Working through nanobody changes against a HicB-like antitoxin

The target is the HicB-like antitoxin of toxin-antitoxin system domain-containing protein, and the sequence used may be one domain of it: MRQFLVSITKEDDFFIARCPELNVTSQGESLEEAEKNIKEAIELYIESFGVDDLPQKVSKPYITFVEVAHA
The starting nanobody, numbered straight along its chain rather than by an antibody scheme: QVQLVESGGGLVQAGGSLRLSCAASGRTDSIDLMGWFRQAPGKEREIVGAITWSGIATYYADSVRGRVTISRDYAQNTVYLQMNSLKPEDTAVYYCAAFDRSRKKNGKGPDYWDYWGQGTQVTVSS

Here is the predicted structure of the unmutated complex.
Amino acid sequence: MRQFLVSITKEDDFFIARCPELNVTSQGESLEEAEKNIKEAIELYIESFGVDDLPQKVSKPYITFVEVAHA
Amino acid sequence: QVQLVESGGGLVQAGGSLRLSCAASGRTDSIDLMGWFRQAPGKEREIVGAITWSGIATYYADSVRGRVTISRDYAQNTVYLQMNSLKPEDTAVYYCAAFDRSRKKNGKGPDYWDYWGQGTQVTVSS
Repeated sequence: MRQFLVSITKEDDFFIARCPELNVTSQGESLEEAEKNIKEAIELYIESFGVDDLPQKVSKPYITFVEVAHA
Repeated sequence: QVQLVESGGGLVQAGGSLRLSCAASGRTDSIDLMGWFRQAPGKEREIVGAITWSGIATYYADSVRGRVTISRDYAQNTVYLQMNSLKPEDTAVYYCAAFDRSRKKNGKGPDYWDYWGQGTQVTVSS
């Protein structure tokens, strides 16, 4: 099975889930709900376009945080 | 068993905005996704974006990122495509389509979508 990177942030009253690889966005009232909803959205995207239209899989991305001085 | 009718196309100047509508009728309870596609002259039909029938999730193609919004009016069974900051390269026939995951699929990409409207022309002049 293929993995997709998903980021989830709280925005106002909702948790917003984003999958940048596919430009899919979903939401939920909790972290768990947002994660469930984005998973279902990604699955439906793949069914509607087929696996052949997915972006080429790349090595696992490096995700990091860097600290910068305030401007 | 689902009919889709687009409206709202027309001529607009670059930098302008346009709102397309897609009215769905018939067995709309079978719809899982509504999508907007476009086909420019000499090009293949391409996805612009999609929304789940529930309205909870959206997808937008990279080519339109930040410039379009898809929304749904549940009372009217209508899906909208709001396009802003239009460019001449957005000139195309725009199609509304519906996807029913329960139907058997053949082909690739747009061929997986089960119902299609007739299309509406959008022309962006410089």
Every structure and every binding outcome below was computed by a model; nothing here was measured at the bench.

Trial 1 made two changes to the starting design, L33->M in CDR1 and F99->L in CDR3. The binder's L33 sat against the target's L44, while F99 lay across the target's L44, E47 and S48. The double variant was predicted to be a far weaker hit than the best design so far, so the start was kept. The model gave no trustworthy placement for it, so there are no new contacts to read. One possible reason is the loss of the aromatic ring at 99, but this pair can't separate the two changes.

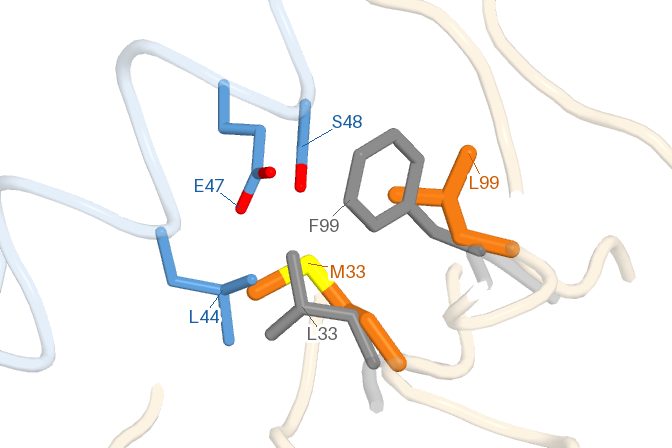
L33->M and F99->L near the target's L44, E47 and S48, with the old side chains in gray, the new ones in orange and the target's residues in blue. Here and below, any dashes link polar atoms that lie close in one sampled model; the description keeps to bonds found in a majority of the models.

Trial 2 changed T58->V in CDR2, again on the starting design. T58 paired with the target's T25 backbone to backbone. Predicted verdict: neutral, so the start stayed in place. V58 kept the same pairing, which probably explains the result, since that bond doesn't use the side chain.

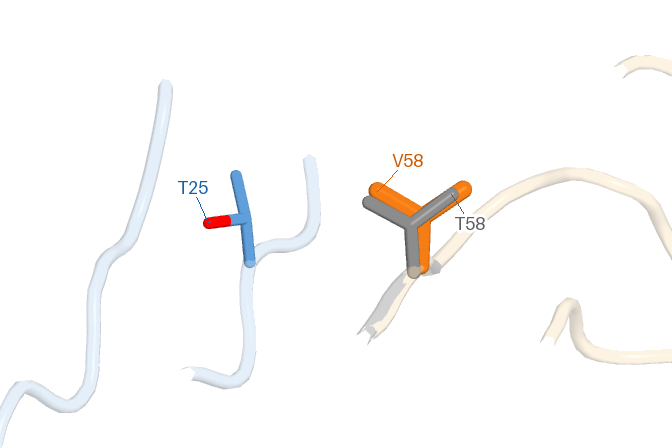
T58->V beside the target's T25.

Trial 3 changed R101->L in CDR3. R101 rested on the target's L44 and formed a salt bridge with its E47. The modelled grip of the variant on the target loosened, and the change was dropped. No reliable pose came back. Leucine can still offer grease to L44, but it has no charge to answer E47, and that is the likely cost.

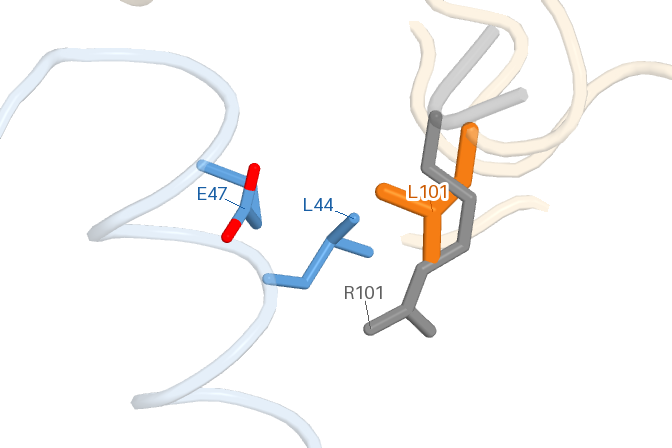
R101->L beside the target's L44 and E47.

Trial 4 made two changes to the starting design, A57->S in CDR2 and G109->Y in CDR3. A57 touched the target's S26, and G109 made only marginal contact with S48, F49 and D53. Against the best design so far, the pair was predicted to win on binding, and it became the new best. S57 still touched S26 and added a hydrogen bond to it, while Y109 settled against F49. The binder's Y59 also picked up F49, while F37 and Y112 let go of it and Y112 lost G50. A polar side chain facing a serine and a ring facing a phenylalanine both make sense, but the credit can't be divided.

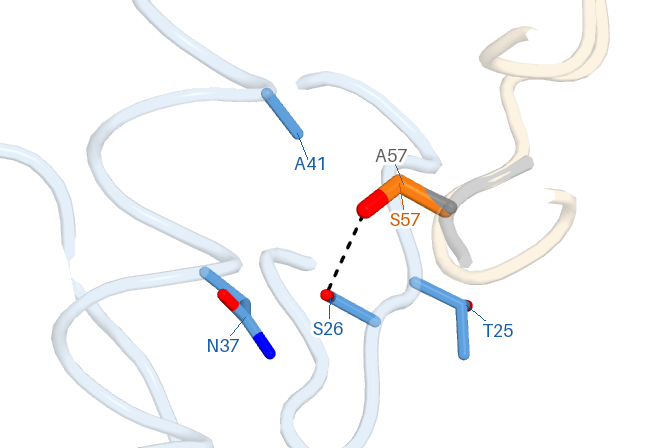
A57->S near the target's T25, S26, N37 and A41.

Trial 5 put R101->S and W113->N, both in CDR3, onto that new best. R101 still touched L44 and bridged to E47; W113 lay on the target's S48 and F49, with its side chain hydrogen-bonded to the backbone of S48. The model expected a far weaker hit than the best design so far, so neither change was kept. It found no dependable pose. The pair removed a positive charge and a large aromatic at once, and either loss could plausibly hurt.

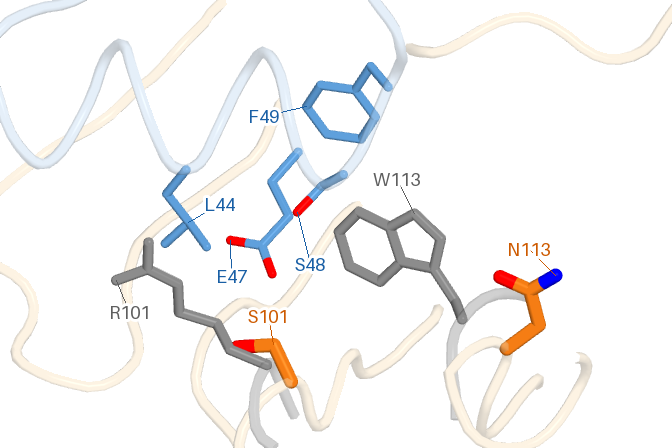
R101->S and W113->N near the target's L44, E47, S48 and F49.

Trial 6 changed I56->V in CDR2, on its own. I56 touched the target's Q27 and N37. Predicted verdict: gain, and V56 was carried forward. V56 stayed on N37 and now paired with Q27 backbone to backbone. Perhaps the slightly smaller side chain lets the binder's backbone sit better against the target there.

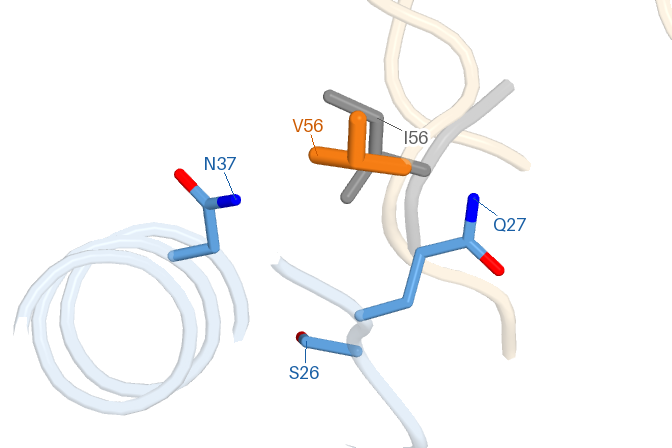
I56->V beside the target's S26, Q27 and N37.

Trial 7 combined T52->D in CDR2 with D111->E in CDR3. T52 only grazed the target's L44, and D111 had no lasting contact with the target. The predicted grip loosened by a large margin, and the best design so far was unchanged. The pose could not be trusted. A charged side chain is a poor neighbour for a leucine, which may be the trouble at 52, though the two changes weren't tested apart.

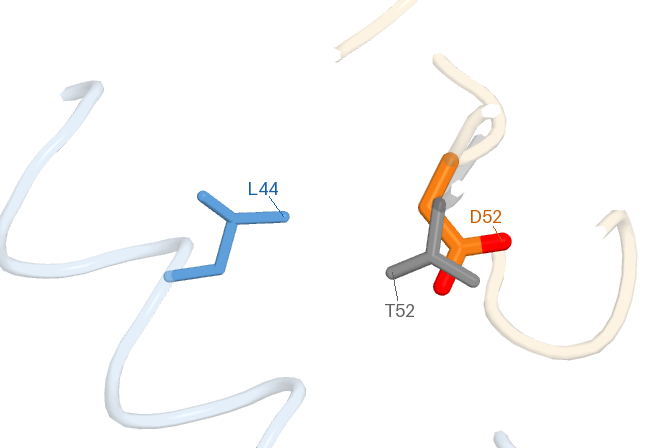
T52->D beside the target's L44.

Trial 8 combined S57->P in CDR2 with F99->L in CDR3. S57 touched and hydrogen-bonded S26; F99 lay on E47 and S48. Against the best design so far, the pair was predicted to lose badly, and it was set aside. No firm pose emerged. Proline's side chain can't form the hydrogen bond that serine's made, and leucine has no ring, so both are suspects.

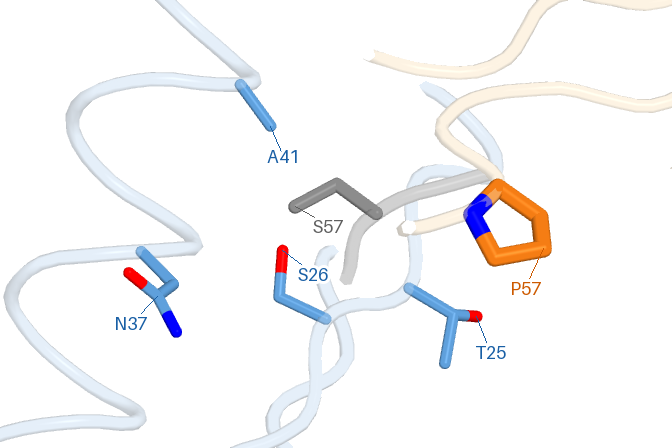
S57->P, laid onto the earlier design's pose, near the target's T25, S26, N37 and A41.

Trial 9 combined L33->Y in CDR1 with Y112->D in CDR3. L33 now made only slight contact with L44 and S48. Y112 lay on S48, and its side chain hydrogen-bonded to the backbone of S48 and G50. This was predicted to be a much weaker hit than the best design so far, which stayed as it was. The model couldn't place the variant with confidence. An added negative charge close to the target's E47 may have counted against it, but the larger residue at 33 could matter too.

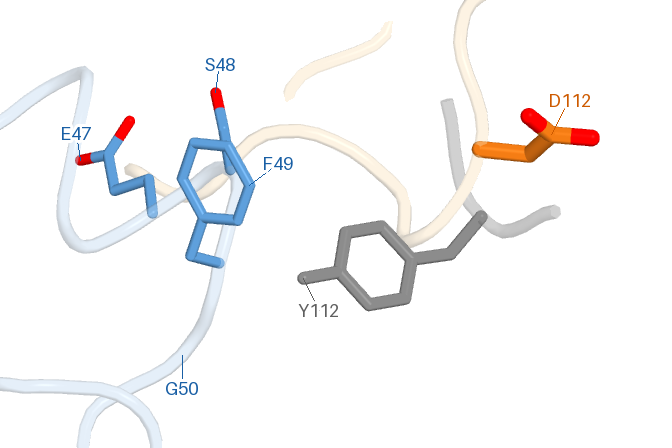
Y112->D near the target's E47, S48, F49 and G50.

Trial 10 combined M34->I in CDR1 with Y112->S in CDR3. M34 had no steady contact with the target; Y112 had the contacts just described. Predicted verdict: gain, and the pair became the new best. S112 kept the side-chain hydrogen bond to the backbone of S48 but gave up the rest. L33 settled back onto L44, while Y109 let go of S48. Overall the contacts don't clearly explain the improvement, and the two changes can't be ranked against each other.

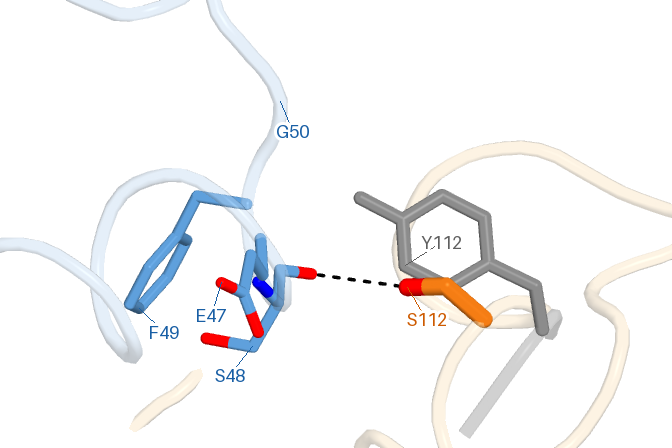
Y112->S near the target's E47, S48, F49 and G50.

Trial 11 combined D32->R in CDR1 with F99->T in CDR3. D32 touched L44, and F99 lay on L44, E47 and S48. The modelled grip loosened greatly, so the best design so far was kept. R32 stayed on L44 and gained a salt bridge with E47, yet T99 barely reached S48. The whole pose shifted, and Y59 came away from L22, N23 and F49. The new charge pair evidently didn't make up for what was lost, possibly because threonine is much smaller than phenylalanine and has no ring.

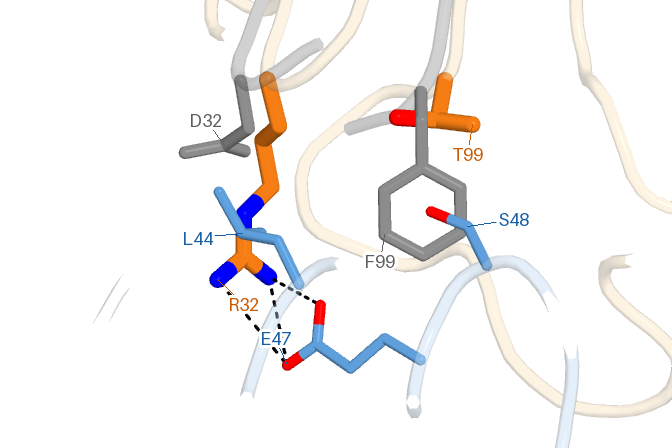
D32->R and F99->T near the target's L44, E47 and S48.

Trial 12 combined T52->L in CDR2 with Y109->H in CDR3. T52 grazed L44, and Y109 rested on F49. Against the best design so far, the pair was predicted to lose heavily, and it was not adopted. L52 did gain a proper contact with L44, but H109 had no steady contact with the target. R101 also lost its salt bridge with E43, and W113 its hydrogen bond to S48. Those losses plausibly outweigh one extra greasy contact.

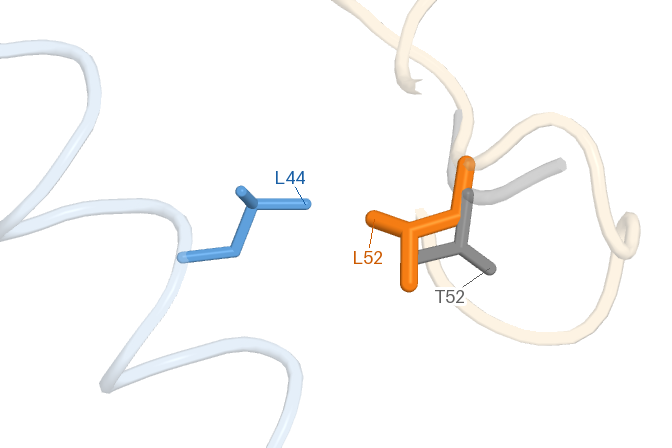
T52->L beside the target's L44.

Trial 13 combined V56->H in CDR2 with Y109->W in CDR3. V56 paired with Q27 through the backbone and touched N37; Y109 rested on F49. The model rated it a comparable hit to the best design so far, which remained in place. H56 kept both contacts and added a hydrogen bond to N37, and W109 stayed on F49. Swapping one aromatic for another probably preserves that contact.

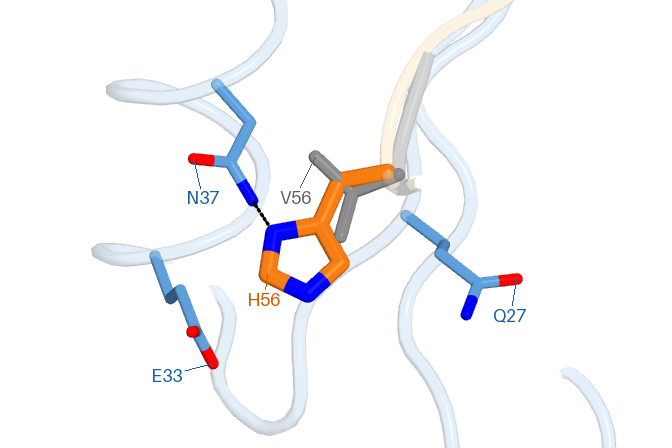
V56->H near the target's Q27, E33 and N37.

Trial 14 combined S57->A in CDR2 with Y109->G in CDR3. S57 touched and hydrogen-bonded S26, and Y109 rested on F49. Predicted verdict: loss, and a large one, so both were dropped. A57 still touched S26 but without the hydrogen bond, and G109 barely met S48 and F49. F99 also lost L44, and R101 lost E43. Glycine has no side chain to cover F49, a likely part of the problem, but the pair leaves the shares open.

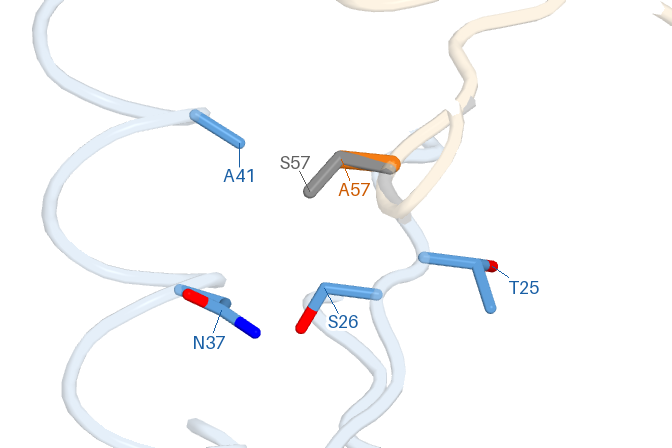
S57->A near the target's T25, S26, N37 and A41.

Trial 15 changed Y109->L alone. Y109 rested on F49. The predicted grip neither tightened nor loosened, and Y109 was retained. L109 still covered F49 and added a backbone-to-backbone bond with it, though D32 lost L44. Leucine is greasy enough, it seems, to stand in for the ring here.

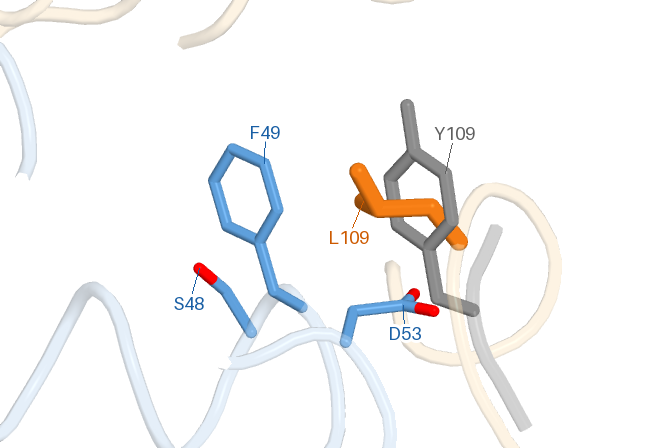
Y109->L near the target's S48, F49 and D53.

Trial 16 combined Y59->D in CDR2 with F99->L in CDR3. Y59 spread over the target's L22, N23, V24, Y45 and F49, and F99 over L44, E47 and S48. Against the best design so far, the pair was predicted to lose by a wide margin, and it went no further. There was no reliable pose. A small, charged aspartate suits that mostly greasy patch badly, though F99->L may share the blame.

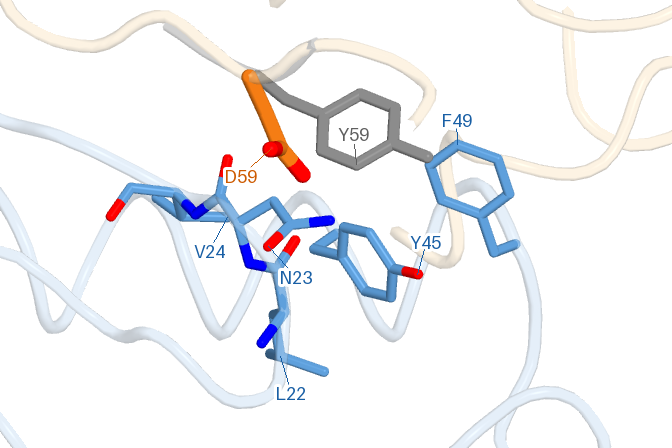
Y59->D, laid onto the earlier design's pose, near the target's L22, N23, V24, Y45 and F49.

Trial 17 changed F99->L alone. F99 touched L44, E47 and S48. It was predicted to be a far weaker hit than the best design so far, which was kept. No confident placement was found. With nothing else altered, the loss belongs to this change, and the missing aromatic ring is the likely reason.

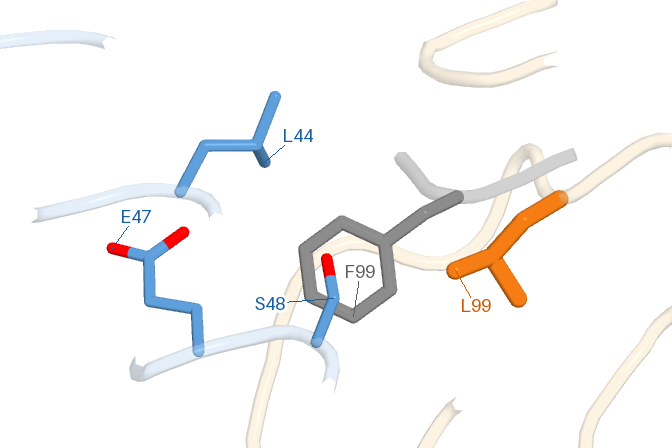
F99->L near the target's L44, E47 and S48.

Trial 18 combined T52->Y and S57->N, both in CDR2. T52 grazed L44, and S57 touched and hydrogen-bonded S26. Predicted verdict: loss, again large, and the best design so far stood. The pose was not dependable. Asparagine is polar too, so lost polarity isn't an obvious cause; extra bulk at either position may be.

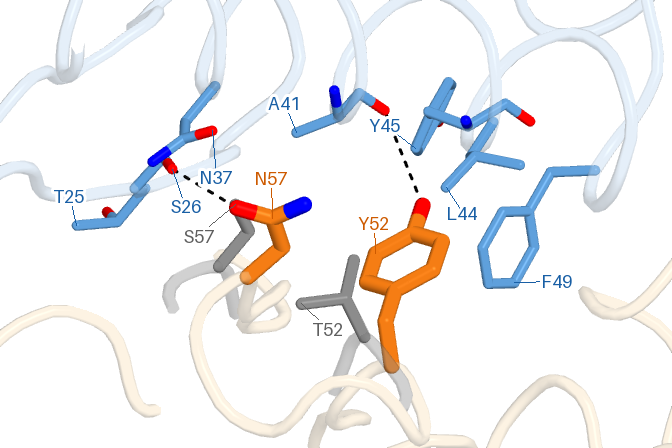
T52->Y and S57->N near the target's T25, S26, N37, A41, L44, Y45 and F49.

The overall best is therefore the design from trial 10, predicted to bind far better than the start. It carries M34->I, I56->V, A57->S, G109->Y and Y112->S: QVQLVESGGGLVQAGGSLRLSCAASGRTDSIDLIGWFRQAPGKEREIVGAITWSGVSTYYADSVRGRVTISRDYAQNTVYLQMNSLKPEDTAVYYCAAFDRSRKKNGKYPDSWDYWGQGTQVTVSS

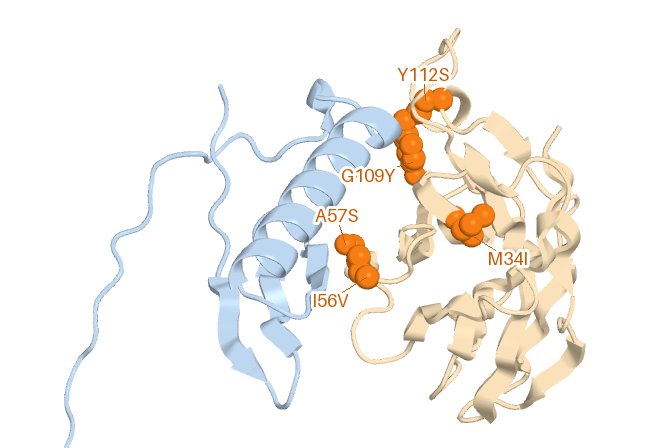
The whole final complex, with the target in pale blue, the binder in pale orange and the side chains that differ from the start as orange spheres.

What do the predictions favor against this target? First, an aromatic at 99 over L44, E47 and S48: leucine alone was costly, and threonine failed alongside D32->R. Second, arginine at 101 facing the acidic E43 and E47, since leucine alone lost. At 109, something large enough to cover F49 is favored: tyrosine and leucine came out level, as did tryptophan beside V56->H, while glycine and histidine appeared only in losing pairs.

Along the target's N23 to Q27 strand, valine at 56 beat isoleucine, and 58 tolerated valine because its backbone does the work. Serine at 57 looks sensible opposite S26, but it was never tested alone. Tyrosine at 59 covers a broad patch, and its only replacement, aspartate, was tried together with F99->L. Serine at 112 is favored only as part of a pair with M34->I.

Avoid trimming 99 or removing the charge at 101. Be wary of acids at 52, 59 and 112, and of altering T52 at all, though every one of those losses came with a second change.